The surface we're looking at belongs to an EVE domain-containing protein from Natranaerobius thermophilus. It is a patchwork of loops, a strand and helices, where hydrophobic side chains lie among polar and charged ones, and a helical minibinder of 87 residues covers it. Nothing here is measured: structures and binding outcomes alike are computed.

Here is the target: MYYIFIVNDYMLGDQVIPGKEIVDKLLNNNIWLFHSGTPNLKKIKPKDEAIIYIAGKGNRFFYANIIVEDQIKEYSLNMDIDDKFLDMFYLSCPIQVINIWSKPVYIHDIKEKLNFITDKKNYGLFFRQSTKIINKEDYHKIIEQGNNQN

And the starting binder: GKIKLTAEEQVKFGKNMSKYFAERGEEGLADVAMFMMMRLPESEEDKEKYLKTAERAKKEYEKDPKGFGLTKEEFEKSIKALEKRFQ

Structure prediction before any mutation:
């Protein structure tokens, strides 16, 4: 299966935690985090692939792709991430990081090519969940664009 | 003024609401419930979705307060903070 994993900025108390900061820490530790209500939680399996999309104002780009290496289960590892965030996202799986694009794929540069974006003006509607299933064609269009830019 | 939540209050609300809806197979509501206190809405549609989720949570809380793991005070404070945030 092919997915998009979607991260946004988080407001915790008076702080804003940038979604990219979270993603960089996850990728550096070869792990992905989930909460109990993450969509597709029971469908995501080893060897599935995902593209990481960083949503929100000032971002809106595909940043990396990964392979899921093992089943999602309860978080048990220490990480240099806010304890409150880890309390929320207590499920995890190991990942293999395949690409991190220093020149990321901005949504405006590719949205016209993607079949799952059926409303090009309101493309944001398709990125409002934590995970999304996409077909192989759209997955590879994003990968090809990211690799060609880098 | 606005009702402000601590980070701890936000996390407790989000976790408990998400768990409640996830246990009942409502993945869409579970995901929204986790994030509605922690994300800025990007559109009027986001505001509507968050407020509809809050209204649904209020109905479910009345039916099953123990299922949420939140006291009435905790639940009401969080819902009021959400409702005030989007006015």
């Amino acid at each position: 299966m092919y997915y998009i994993f979607i991260v946004n900025d988080y407001m915790l108390g008076d702080q804003v935690i940038p979604g990219k900061e979270i993603v960089d820490k996850l990728l550096n530790n070869n792990i992905w985090l989930f909460h109990s209500g993450t969509p597709n939680l029971k469908k995501i399996k080893p060897k599935d692939e995902a593209i990481i999309y960083i949503a929100g104002k000032g971002n809106r780009f595909f940043y990396a792709n990964i392979i899921v290496e093992d089943q999602i289960k309860e978080y048990s590892l220490n990480m240099d991430i806010d304890d409150k965030f880890l309390d929320m996202f207590y499920l995890s799986c190991p990942i293999q990081v395949i690409n991190i694009w220093s020149k990321p794929v901005y949504i405006h540069d590719i949205k016209e090519k993607l079949n799952f974006i059926t409303d090009k003006k309101n493309y944001g509607l398709f990125f409002r969940q934590s995970t999304k299933i996409i077909n192989k064609e759209d997955y590879h269009k994003i990968i090809e664009q990211g690799n060609n830019q880098n | 003024g606005k009702i402000k939540l601590t980070a701890e209050e936000q996390v407790k609300f989000g976790k408990n609401m998400s768990k409640y809806f996830a246990e009942r197979g409502e993945e869409g509501l579970a995901d929204v419930a986790m994030f509605m206190m922690m994300r800025l809405p990007e559109s009027e549609e986001d505001k509507e979705k968050y407020l509809k989720t809050a209204e649904r949570a209020k109905k479910e809380y009345e039916k099953d307060p123990k299922g949420f793991g939140l006291t009435k005070e905790e639940f009401e404070k969080s819902i009021k903070a959400l409702e005030k945030r989007f006015q």

I'll give binder residues by position, and target residues by letter and number, as in H35. Each trial modifies the template, the best design so far.

## Trial 1

We begin in the binder's second helix: D to E at position 31, M to A at 34, and M to R at 38. The aspartate hydrogen-bonds to H35 and S130. Both methionines touch M88, and 38 also pairs backbones with M11.

This variant is predicted to bind far worse, with no reliable placement on the target. Shrinking one hydrophobic side chain and charging another plausibly spoils the fit around M88.

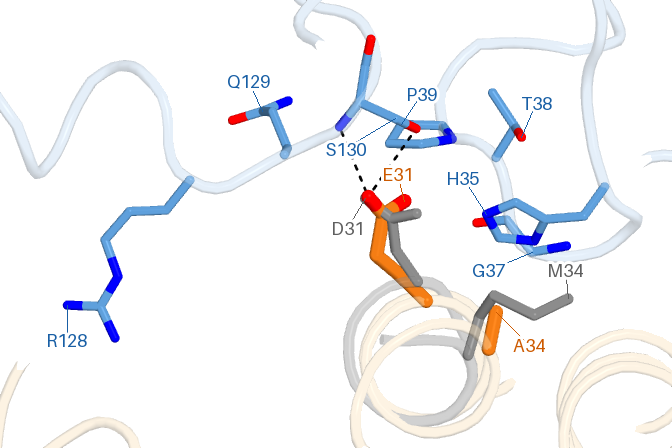
Changes at 31 and 34 near H35 and S130, with old side chains gray, new ones orange and target residues blue. Dashes in these pictures mark polar contacts in a single prediction; the description keeps to bonds found in a majority of the models.

## Trial 2

Now M to V at position 34 alone, where methionine rests against H35 and M88.

My read on the prediction: probably no real difference, so the template stays. Valine keeps both contacts, suggesting that a compact hydrophobic side chain suffices.

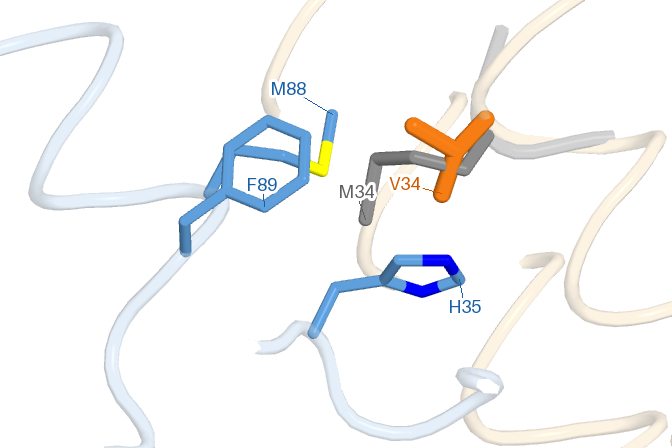
M to V at 34, with H35, M88 and F89.

## Trial 3

Next, A to N at position 7, S to H at 18, and E to Q at 42. Alanine touches L12 and K84, serine hydrogen-bonds to H35 and the G37 backbone, and glutamate pairs with R60.

We drop this one: predicted binding is far worse, and the pose is uncertain. Larger residues at 7 and 18 may crowd the interface.

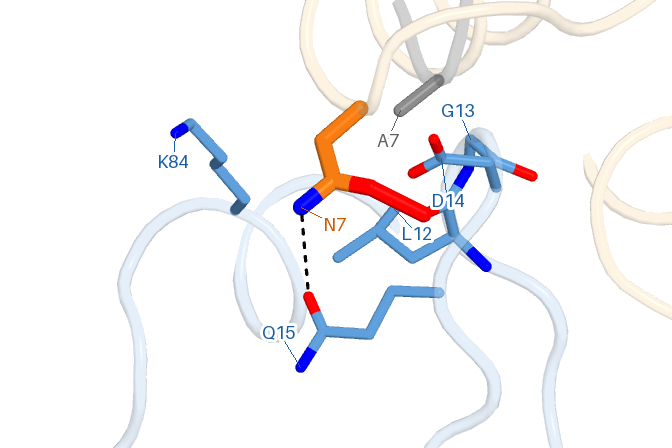
A to N at 7, with L12 and K84.

## Trial 4

We try V to Y at position 11, S to H at 18, and R to S at 39. Valine meets M88, serine bonds to H35 and G37, and arginine touches N8.

The variant is expected to bind far worse, and no convincing complex emerges. Histidine at 18 is again a suspect, but so is the bulky tyrosine.

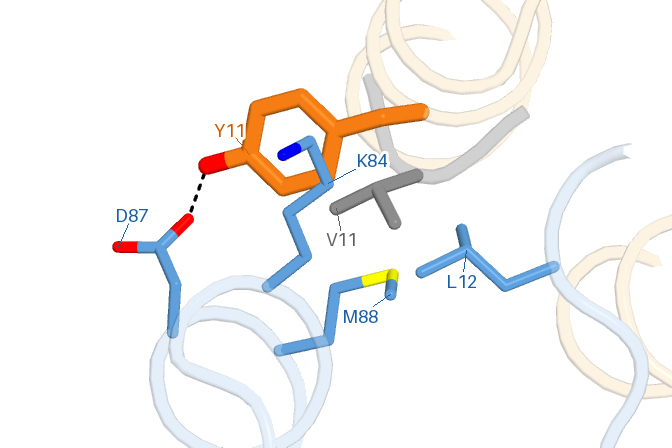
V to Y at 11, with D87 and M88.

## Trial 5

Here it's L to M at position 5, Q to A at 10, and E to L at 42. Leucine grazes G13, glutamine hydrogen-bonds to the M11 and G13 backbone, and glutamate contacts G56 and R60.

I read the prediction as a probable loss in affinity. Methionine still grazes G13, but 10 and 42 lose steady contact. Their missing polar interactions are the likely cost.

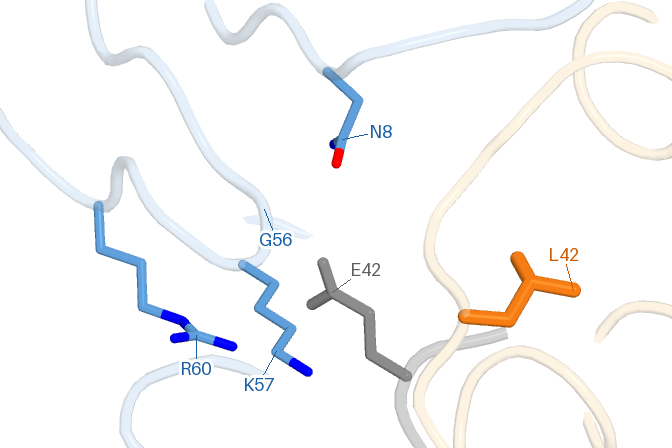
E to L at 42, with G56 and R60.

## Trial 6

Now V to E at position 11, S to Y at 18, and A to S at 30. Valine touches M88, while serine and alanine both meet G37.

Another to drop, with far worse computed binding and no dependable pose. A charge between M88 and acidic D87 could be responsible, as could a ring replacing the small serine.

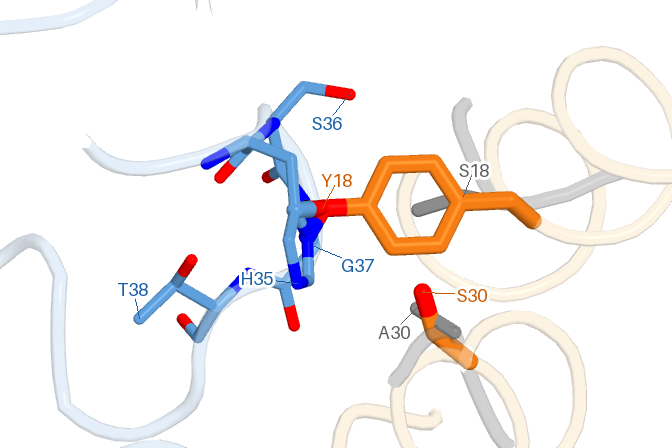
Changes at 18 and 30, with H35 and G37.

## Trial 7

We take Q to N at position 10, E to D at 27, and F to L at 35. Glutamine bonds to the target backbone, glutamate touches P39, and phenylalanine meets Y10, H35 and F89.

This variant is predicted to bind far worse, and cannot be placed with confidence. The changes look conservative, but each shortens a side chain, perhaps leaving partners out of reach.

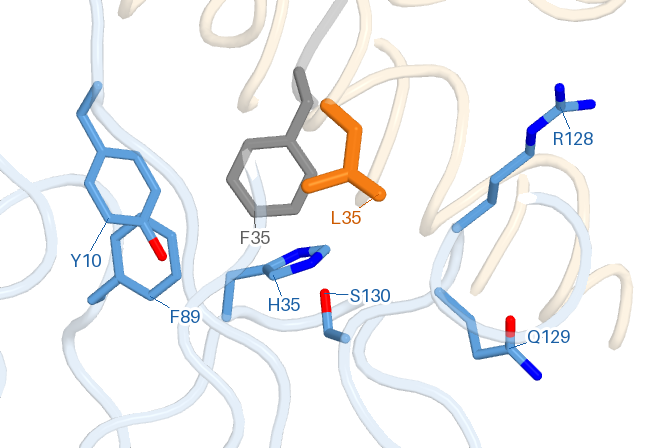
F to L at 35, with Y10, H35 and F89.

## Trial 8

Next come K to H at position 15, A to Y at 30, and R to F at 39. Lysine forms a salt bridge with D87, alanine lies against G37, and arginine touches N8.

My read: probably a large loss in predicted affinity, with no trustworthy pose. Mostly neutral histidine would replace that salt bridge poorly, and tyrosine may not fit beside G37.

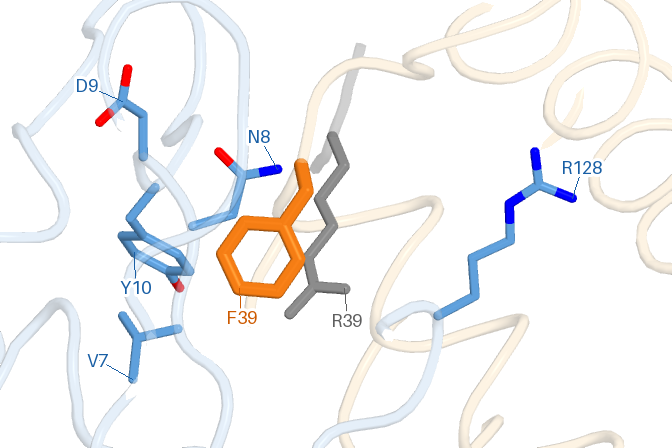
R to F at 39, with N8 and Y10.

## Trial 9

We combine E to D at position 27, M to L at 34, and F to A at 35. The old residues touch, respectively, P39, the H35 and M88 pair, and the aromatic patch around Y10.

We drop it, since modelled binding is worse. Leucine keeps its neighbors and adds F89, but aspartate only brushes G37 and alanine loses steady contact. Removing the ring is a plausible cause.

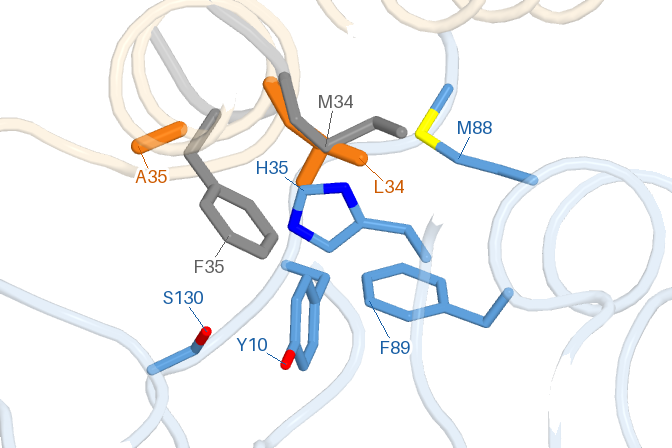
Changes at 34 and 35, with Y10, H35, M88 and F89.

## Trial 10

Now K to L at position 19, M to I at 34, and E to R at 45. Lysine skims S36, methionine meets H35 and M88, and glutamate pairs with R128.

The variant is predicted to bind worse. Leucine settles against S36 and isoleucine adds F89, while the new arginine touches L125 and sits near R128. Trading attraction for repulsion there probably hurts, though position 35 also loses its aromatic contacts.

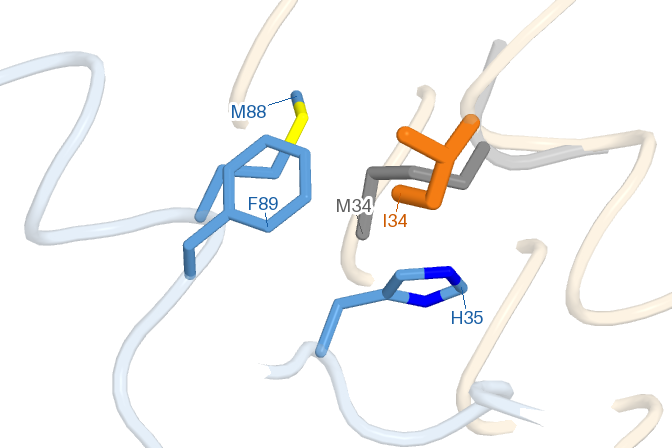
M to I at 34, with H35, M88 and F89.

## Trial 11

We try S to E at position 43, a loop residue that hydrogen-bonds to R128.

I'd say there's probably no real difference in predicted affinity, and the template stays. Glutamate only brushes K57, and 42 loses its salt bridge with R60. New hydrophobic contacts at 34, 38 and 40 may compensate.

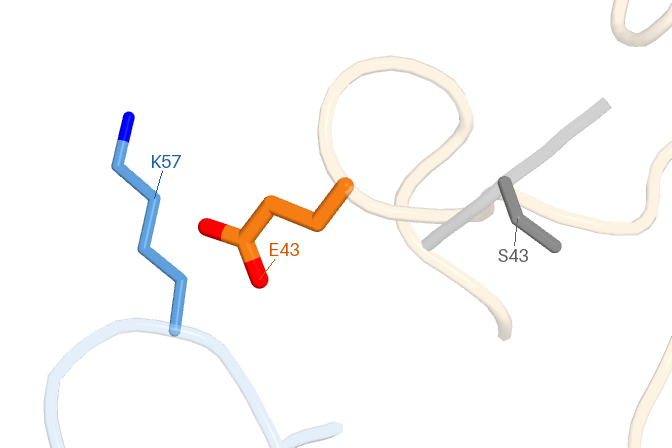
S to E at 43 near K57, with the old binder laid onto the new pose.

## Trial 12

Here we have M to V at position 34, R to Q at 39, and K to R at 49. Methionine touches H35 and M88, arginine touches N8, and lysine has no steady partner.

This is a keeper, predicted to bind better, and it becomes the template. Valine adds F89, glutamine adds Y10, and the new arginine lies against R128, bonding to its backbone despite their like charges. Position 35 trades its aromatic partners for Q129. Valine alone was neutral, so I suspect 39, 49 or the combination.

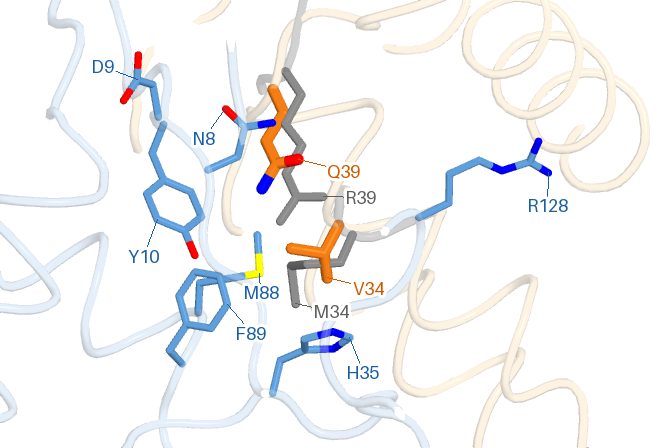
Changes at 34 and 39, with N8, Y10, H35 and M88.

## Trial 13

Next, A to P at position 30, D to S at 31, and L to Q at 40. Alanine touches G37, aspartate bonds to H35 and S130, and leucine meets M11.

The variant is expected to bind far worse. Positions 30 and 40 keep their neighbors, but 31 loses its hydrogen bonds, as does 18. Serine is probably too short, and proline may distort the helix.

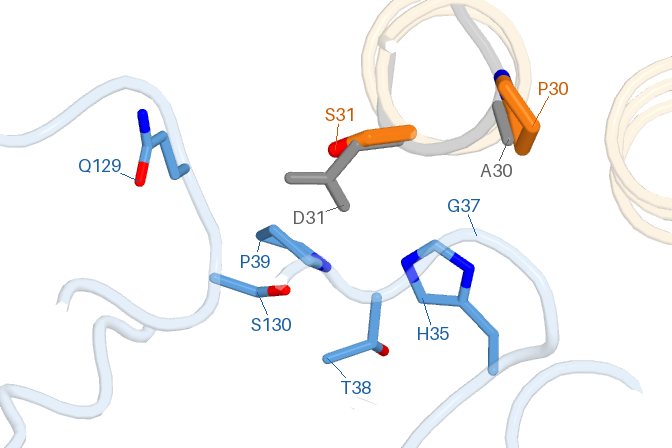
Changes at 30 and 31, with H35, G37 and S130.

## Trial 14

Now L to E at position 40, in the loop beside M11.

My read: probably a gain in predicted affinity, so this becomes the template. Glutamate touches M11 just as leucine did, and the contacts don't explain the improvement.

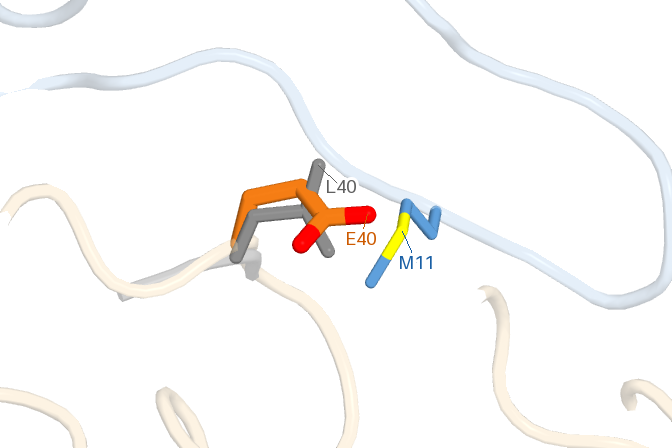
L to E at 40, with M11.

## Trial 15

We try D to E at position 31 alone, where aspartate bonds to H35 and S130 and touches P39.

No gain, no loss in modelled binding, so the template stays. Glutamate keeps those bonds and reaches Q129, but 18 loses its bond to H35 and 30 leaves G37. These shifts may cancel out.

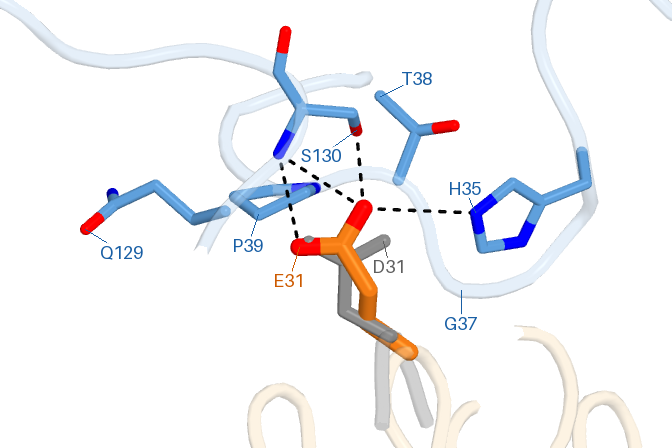
D to E at 31, with H35, Q129 and S130.

## Trial 16

We combine G to S at position 1, D to E at 31, and G to K at 69. Neither glycine has a steady target contact, and aspartate holds H35 and S130.

This variant is predicted to bind better, and all three changes carry forward. Glutamate behaves as before, while 1 and 69 still lack steady partners. Since glutamate alone was neutral, the glycine replacements may help indirectly, but the contacts don't show how.

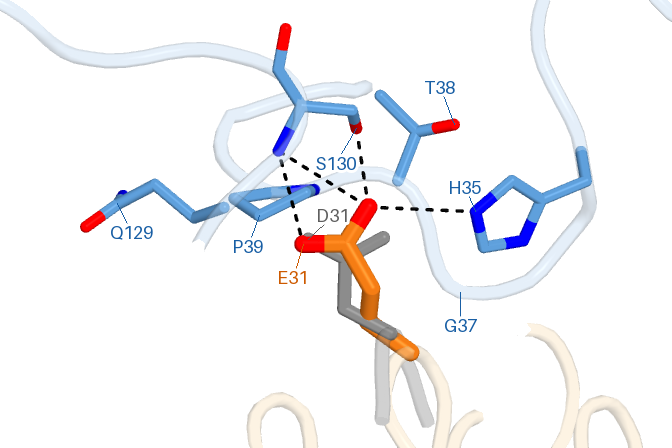
D to E at 31, with H35, P39 and S130.

## Trial 17

We take E to Q at position 27, which in this template just brushes G37.

I read the prediction as probably no real difference, so the template stays. Glutamine hydrogen-bonds to the S36 and T38 backbone, while 39 loses Y10. The new bonds may merely replace bonds to water.

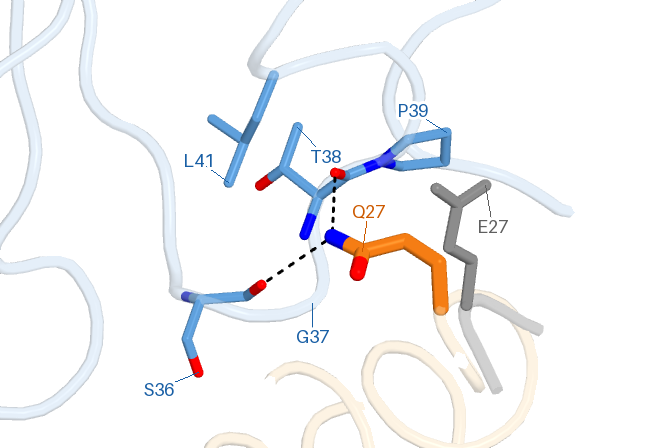
E to Q at 27, with S36, G37 and T38.

## What the target wants

The best design comes from trial 16, with a confidently modelled interface and far better predicted binding than the start. It carries S at 1, E at 31, V at 34, Q at 39, E at 40, R at 49 and K at 69.

Its sequence is: SKIKLTAEEQVKFGKNMSKYFAERGEEGLAEVAVFMMMQEPESEEDKERYLKTAERAKKEYEKDPKGFKLTKEEFEKSIKALEKRFQ

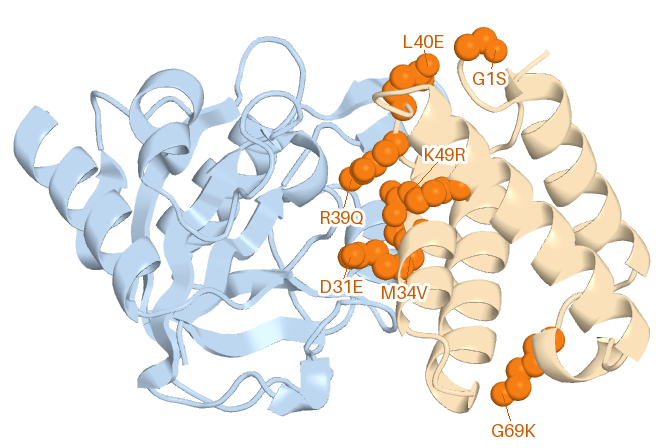
The final complex, with the target pale blue, the binder pale orange and changed side chains as orange spheres.

The predictions favor a hydrophobic center around M88: valine at 11, valine or methionine at 34, and methionine at 38, whose backbone pairs with M11. Phenylalanine stays at 35, and small residues at 7, 18 and 30.

Around that center, they favor polar partners: glutamine at 10 for the target backbone, lysine at 15 for D87, either acid at 31 for H35 and S130, and glutamate at 42 near G56. Acids at 8, 45 and 46 pair with K84 and R128. Glutamate is preferred over leucine at 40, while glutamine at 39 and arginine at 49 earn their places only as part of a group.

The predictions argue against charges in the center, rings at the small positions, shortened hydrogen-bonding side chains and a positive charge at 45. Those warnings all come from combined changes, so each remains an inference.